# Mutating a nanobody against the mRNA interferase RelE/StbE

The target, RelE/StbE from Bacillota: MKKTHKIIIEKKAAKFLASQPPEQQKRLARAISQLPEGNVIPLKGYKSLYRLRVGDYRIIFTIKENELLILVLSIGNRGDVYKKL

The starting nanobody, numbered sequentially along its chain: QVQLQESGGGLVQAGGSLRLSCAVSGIDFPSAWFYWYRQAPGKQRELVAIILPGGRALYADSAKGRFTISRDNTKNTVYLQMDNLKPEDTAVYYCNAVSDLGGYWGQGTQVTVSS

Computed backbone of the complex, before any changes:
Amino acid sequence: MKKTHKIIIEKKAAKFLASQPPEQQKRLARAISQLPEGNVIPLKGYKSLYRLRVGDYRIIFTIKENELLILVLSIGNRGDVYKKL
Amino acid sequence: QVQLQESGGGLVQAGGSLRLSCAVSGIDFPSAWFYWYRQAPGKQRELVAIILPGGRALYADSAKGRFTISRDNTKNTVYLQMDNLKPEDTAVYYCNAVSDLGGYWGQGTQVTVSS
Repeated sequence: MKKTHKIIIEKKAAKFLASQPPEQQKRLARAISQLPEGNVIPLKGYKSLYRLRVGDYRIIFTIKENELLILVLSIGNRGDVYKKL
Repeated sequence: QVQLQESGGGLVQAGGSLRLSCAVSGIDFPSAWFYWYRQAPGKQRELVAIILPGGRALYADSAKGRFTISRDNTKNTVYLQMDNLKPEDTAVYYCNAVSDLGGYWGQGTQVTVSS
């Protein structure tokens, strides 16, 4: 039986998403809606942080399993997403 | 032509609930993407929630656990159920549609939450 996580986009990530062109907003929102599936790796040096790659975009998120919750912390391009952590 | 009409706003005491509606015409509703935004006086407009074709919802942190976005393809209507309202939720709420042809906005509905 698979459980479905509730997905919350934190304020900074939501602001970035809203600033993107409409086609990129759809692309990012679709990829986020499929989490934790996708091109995902754990971030080294961090417990519970993960990165989802969507083309040139990177999405940093965490999973709170005891709440069945995914929290999207940051969205940005490649190296820029790490500067905002 | 595309039209989005918000309704359901008003004055409510803190802790109360409201359901906003966005009636949509002029686009292929089942395939369109819908957003709720809000703008408080003196603040930038901020995302509240997204509903994808097929009904999957994404929420901004400010809406966590209190708001629910939904869609009804038979009525061409998008909803925002707002529970446990707080004075900081006071804003004009806007419905936004994104289609292959671009983005479309409603004129907004005022939500005022008194303490």

All structures and binding outcomes here were computed, and none were measured.

## The CDR loops

The first step put threonine in place of the binder's Pro53, a CDR2 residue with no steady target contact. The prediction was that, should threonine be adopted, the target would be held more weakly. No reliable pose emerged, and contacts did not explain why, though proline may have steadied the loop. The starting design remained the baseline, the best design so far.

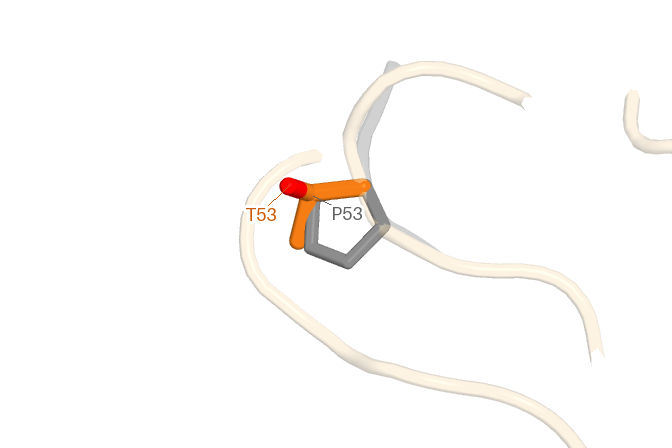
Threonine (orange) in place of Pro53 (gray), overlaid on the earlier pose, with no target residue (otherwise blue) near enough to draw. Throughout, dashed lines are the polar contacts of just the one model drawn; the text counts only contacts that most of the models share.

Next came arginine in place of CDR1's Tyr35, which grazed the target's Gln25 and Lys26, and glutamate in place of CDR3's Asp100, which formed a salt bridge with Lys26. The takeaway was that predicted binding deteriorated. The pose became uncertain. Arginine may have repelled Lys26, or the longer glutamate may have fitted the bridge poorly.

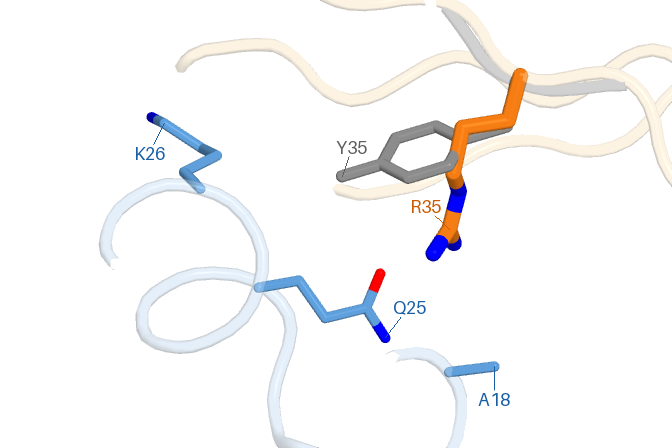
Arginine in place of Tyr35, overlaid near the target's Ala18, Gln25 and Lys26.

Two CDR2 mutations followed: tyrosine in place of Leu52, which brushed the target's Ala29, Arg30 and Ser33, and proline in place of Leu58, which nestled against its Ile7, Ile9, Ala29, Ile32 and Ser33. With this pair, predicted affinity fell. No placement was convincing. Proline could have distorted the backbone beside that largely hydrophobic patch, though tyrosine's bulk was also suspect.

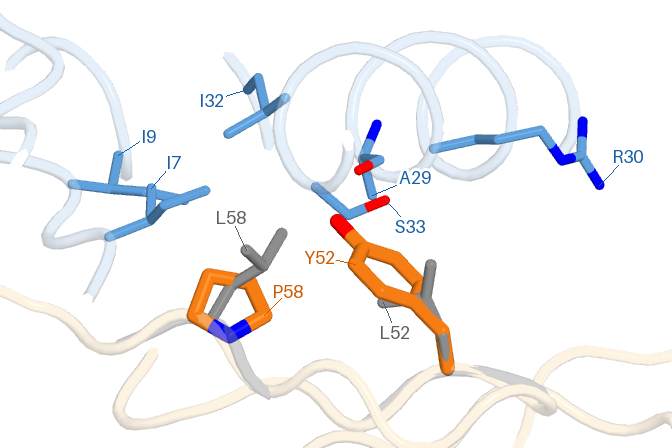
Proline in place of Leu58 and tyrosine in place of Leu52, overlaid near the target's Ile7, Ile9, Ala29, Arg30, Ile32 and Ser33.

The fourth step combined valine in place of CDR2's Tyr59, whose backbone hydrogen-bonded to that of the target's Ile7 and Ile9, with asparagine in place of Asp100, the partner of the target's Lys26. Edited this way, the binder was expected to bind less strongly. Its pose was unresolved. Valine could in principle keep backbone bonds, whereas asparagine lacked the charge for a salt bridge, but the effects could not be separated.

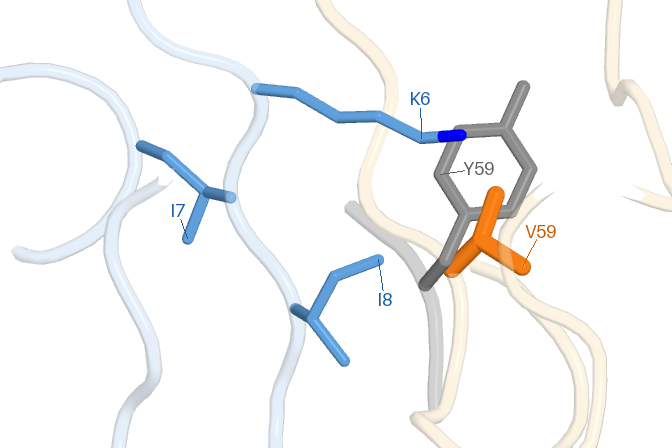
Valine in place of Tyr59, overlaid beside the target's Lys6, Ile7 and Ile8.

Then tryptophan went in place of Leu52 alone, where leucine lightly touched the target's helix at Ala29, Arg30 and Ser33. When it was introduced, the modelled complex was weaker. No dependable contacts could be read, but the large ring plausibly lacked room against the helix.

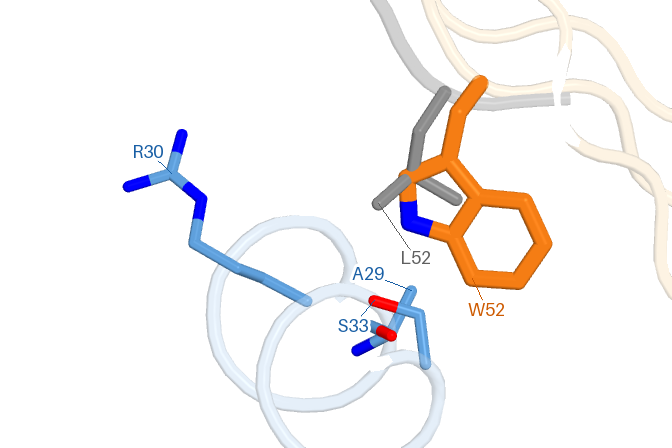
Tryptophan in place of Leu52, with the target's Ala29, Arg30 and Ser33.

The sixth step paired isoleucine in place of Tyr35, at the edge of the target's Gln25 and Lys26, with phenylalanine in place of Tyr59, backbone partner of its Ile7 and Ile9. Should both be adopted, the prediction ran, the target would be held more weakly. The pose was doubtful. Phenylalanine removed only a hydroxyl, so losing the ring at 35 may have mattered more, although neither was tested alone.

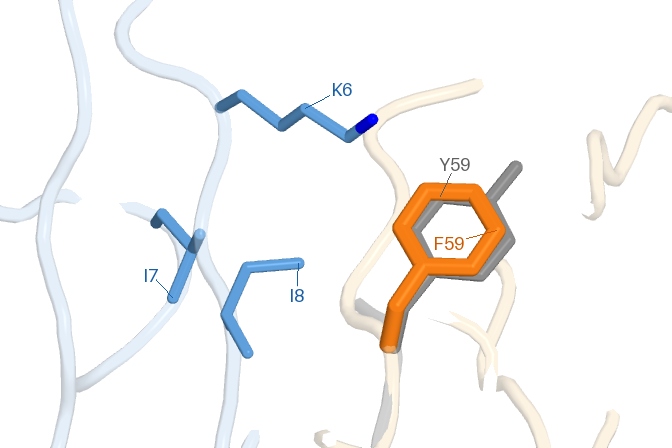
Phenylalanine in place of Tyr59, with the target's Lys6, Ile7 and Ile8.

## CDR3 and the CDR2 strand

With the starting design still the baseline, aspartate went in place of Ser99, a CDR3 residue without a steady target contact. The takeaway here was that predicted binding improved. Asp99 just reached the target's Lys26, and the binder's Leu52 settled against the target's Ser33. Extra negative charge probably suited this lysine- and arginine-bearing helix, even without a close ion pair. This became the baseline.

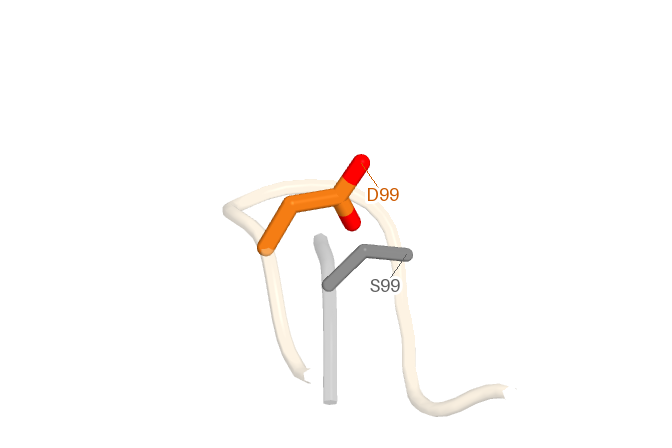
Aspartate in place of Ser99, with no target residue close enough to draw.

Step eight put threonine in place of Leu58, in the patch around the target's Ile7, Ile9 and Ile32, and tryptophan in place of Asp100, which now only grazed its Lys26. With these mutations, predicted affinity fell sharply. No credible pose remained. A hydroxyl among hydrophobic side chains and a lost negative charge were both plausible causes.

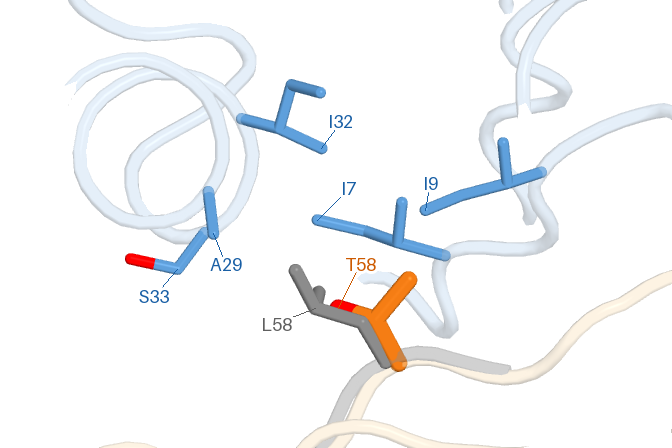
Threonine in place of Leu58, overlaid among the target's Ile7, Ile9, Ala29, Ile32 and Ser33.

Next were lysine in place of Leu52, which rested on the target's Ser33, and aspartate in place of Tyr59, whose backbone now bonded only to its Ile9. So edited, the binder was expected to bind far less strongly. It could not be placed reliably. Lysine may have repelled the target's Arg30, while aspartate, a poor strand former, may have upset the backbone pairing.

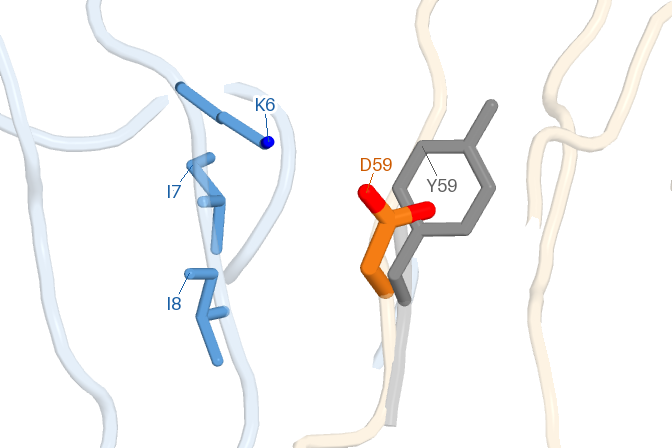
Aspartate in place of Tyr59, with the target's Lys6, Ile7 and Ile8.

The tenth step put leucine in place of CDR2's Ile50, which faintly contacted the target's Leu17 and Ala29. When it was introduced, the computed complex was weaker. The pose was uncertain, and such faint contacts explained little. Perhaps isoleucine's branching next to the backbone better supported the binder's own strand.

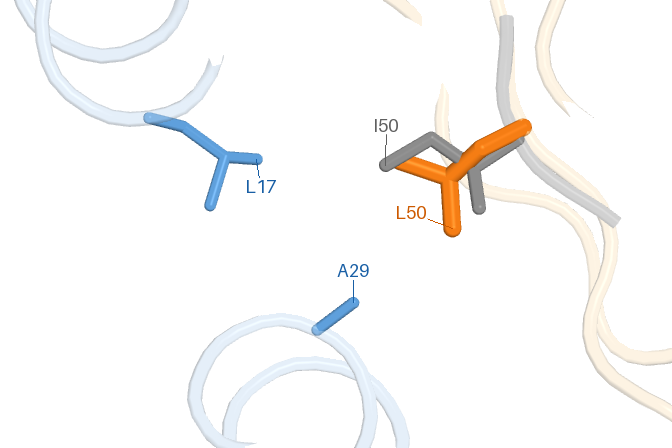
Leucine in place of Ile50, with the target's Leu17 and Ala29.

Phenylalanine was then tried in place of Asp99, which lay just within reach of the target's Lys26. Should it be adopted, the target was predicted to be held much more weakly. No trustworthy pose was found. Since aspartate had also beaten serine, this position seemed to favor a small acidic residue, although charge and size changed together here.

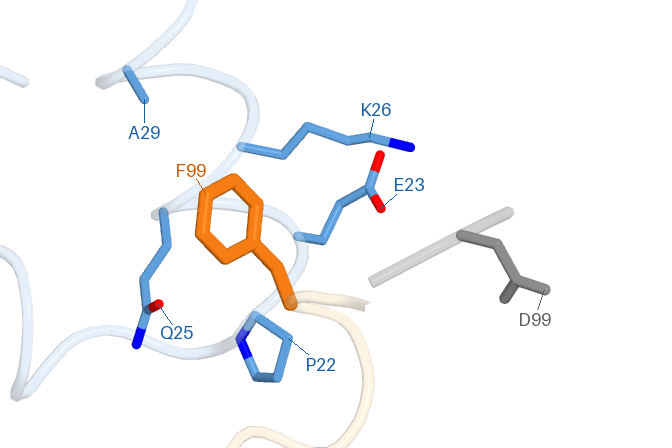
Phenylalanine in place of Asp99, overlaid near the target's Pro22, Glu23, Gln25 and Lys26.

Step twelve put serine in place of both Leu58, against the target's isoleucines, and Asp100, loosely beside its Lys26. The takeaway was that predicted binding deteriorated badly. The binder had no well-defined placement. Serine probably left the hydrophobic patch underfilled, but the missing charge at 100 could also have contributed.

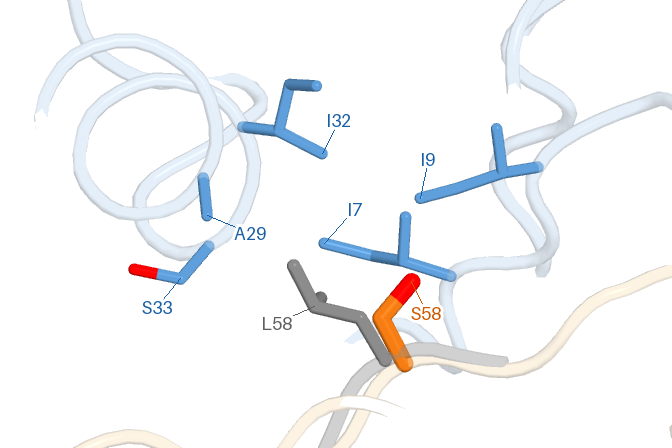
Serine in place of Leu58, overlaid among the target's Ile7, Ile9, Ala29, Ile32 and Ser33.

Then came isoleucine in place of Leu58, in that same patch, and methionine in place of Tyr59, backbone-bonded to the target's Ile9. With the two together, predicted affinity rose. Ile58 covered the target's Ile7, Ile9, Ala29 and Ile32, though not Ser33. Met59 made backbone bonds to both Ile7 and Ile9, and the binder's framework Asp61 leaned on the target's Ile8. Isoleucine's hydrophobicity and preference for strands may have helped, but neither mutation could claim the credit alone. Both entered the baseline.

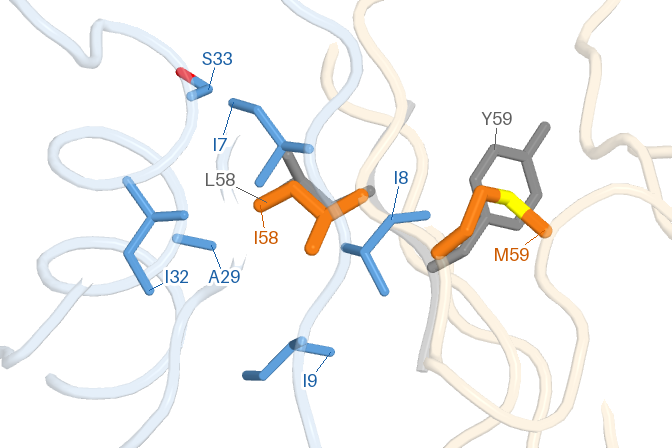
Isoleucine in place of Leu58 and methionine in place of Tyr59, with the target's Ile7, Ile8, Ile9, Ala29, Ile32 and Ser33.

The next step put only threonine in place of Ile58, which sat against the target's Ile7, Ile9, Ala29 and Ile32. If edited this way, the binder was expected to bind far less strongly. The pose was no longer reliable. Threonine branches like isoleucine but is smaller and polar, so branching alone was apparently not enough. The patch seemed to need hydrophobic bulk, consistent with the earlier variants carrying serine or threonine here.

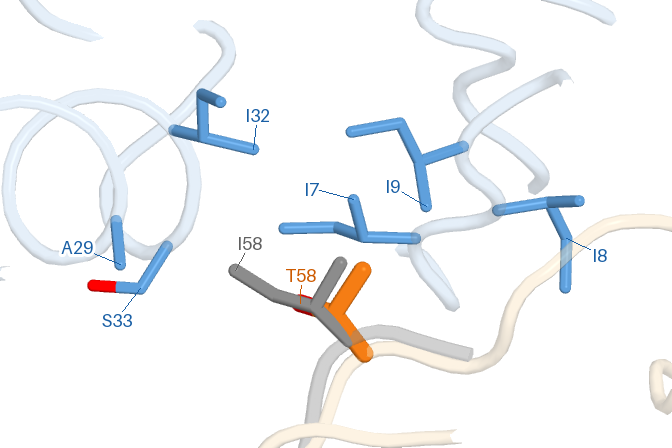
Threonine in place of Ile58, overlaid among the target's Ile7, Ile9, Ala29 and Ile32.

## The CDR loops along the target's helix and strand

Aspartate went in place of CDR1's Trp33, whose ring lay across the target's Lys26, Ala29 and Arg30. When it was introduced, the modelled complex was much tighter. Asp33 formed a salt bridge with Arg30. The binder's Ser31 gained a backbone hydrogen bond to that arginine, and its Leu52 packed against Ala29 and Arg30. This basic surface apparently preferred a complementary charge to a broad ring, and removing the bulk may have let neighboring residues settle closer. Asp33 was carried forward.

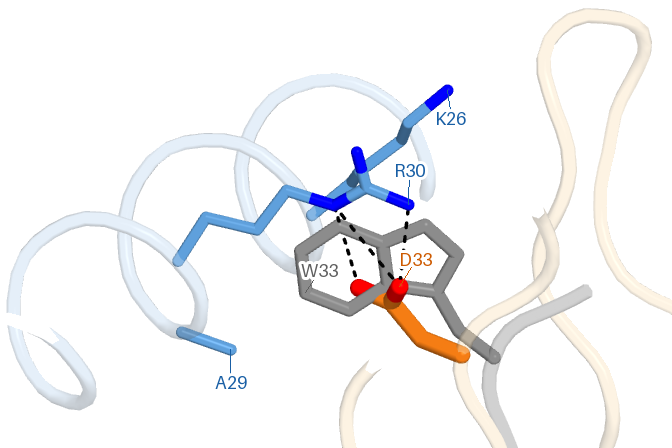
Aspartate in place of Trp33, with the target's Lys26, Ala29 and Arg30.

Step sixteen put tyrosine back in place of Met59, backbone partner of the target's Ile7 and Ile9, and lysine in place of CDR3's Leu101, which had no steady target contact. Should both be adopted, the prediction went, the target would be held more tightly. Tyr59 kept the backbone bonds, and Lys101 made no lasting contact either. The binder's Ile50 now pressed on the target's Ala29, while its Asp61 stopped packing against the target's Ile8. These shifts did not clearly explain the gain or assign it to either mutation. The pair joined the baseline.

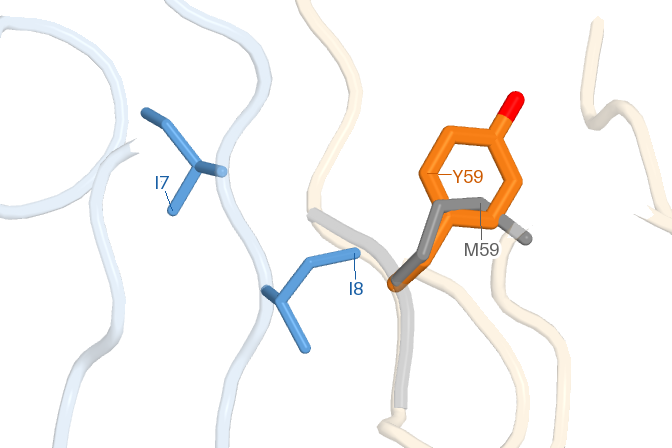
Tyrosine in place of Met59, with the target's Ile7 and Ile8.

Glutamate then went in place of Tyr35, which skimmed the target's Gln25, Lys26 and Ala29, along with lysine in place of CDR2's Arg56. That arginine lay against the target's Thr4, Ile7 and Ser33 and hydrogen-bonded to the backbone of His5, Ser33 and Leu35. The takeaway was that predicted binding deteriorated severely. No dependable pose emerged. Lysine kept the charge but probably could not reproduce arginine's spread of hydrogen bonds. Tyr35 may have mattered too, since every variant replacing it fared worse, always alongside another mutation.

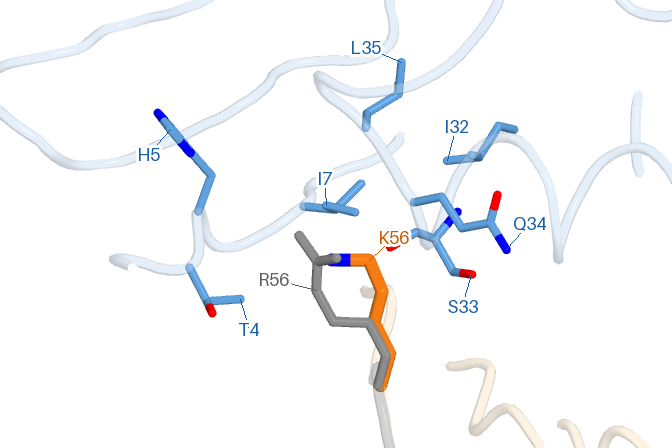
Lysine in place of Arg56, overlaid near the target's Thr4, His5, Ile7, Ser33 and Leu35.

## The interface as a whole

The best design came from step sixteen and carried Asp33, Ile58, Asp99 and Lys101. It was predicted to bind far better than the start, with a confidently modelled interface.

Its sequence: QVQLQESGGGLVQAGGSLRLSCAVSGIDFPSADFYWYRQAPGKQRELVAIILPGGRAIYADSAKGRFTISRDNTKNTVYLQMDNLKPEDTAVYYCNAVDDKGGYWGQGTQVTVSS

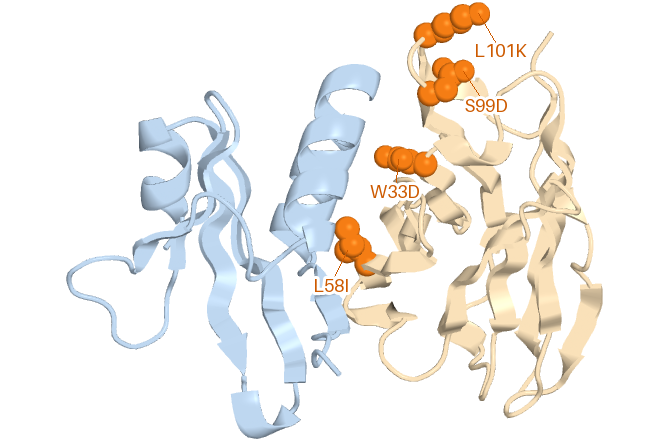
The final complex, with the target pale blue, the binder pale orange and side chains that differ from the start as orange spheres.

The predictions favored acidic binder residues facing the target's basic helix: Asp33 bridging to Arg30, Asp100 bridging to Lys26, and Asp99 nearby. They also favored an aliphatic side chain at 58, isoleucine in the best design, against the target's Ile7, Ile9, Ala29 and Ile32. Beside it, the binder's Tyr59 and Asp61 paired backbone to backbone with the target's strand, with methionine also tolerated at 59, while Arg56 reached the backbone of the adjoining loops and helix end.

Ile50, Leu52 and Pro53 lined the target's helix around Ala29 and Arg30, and each was better kept than swapped for the residues tried. The untested Tyr37, Gln44, Leu47, Lys64 and Val98 supplied further contacts.

The predictions argued against large aromatic residues at 33, 52 and 99, and against small polar ones at 58. On weaker evidence from paired mutations, they also discouraged replacing Tyr35, Arg56 or Asp100.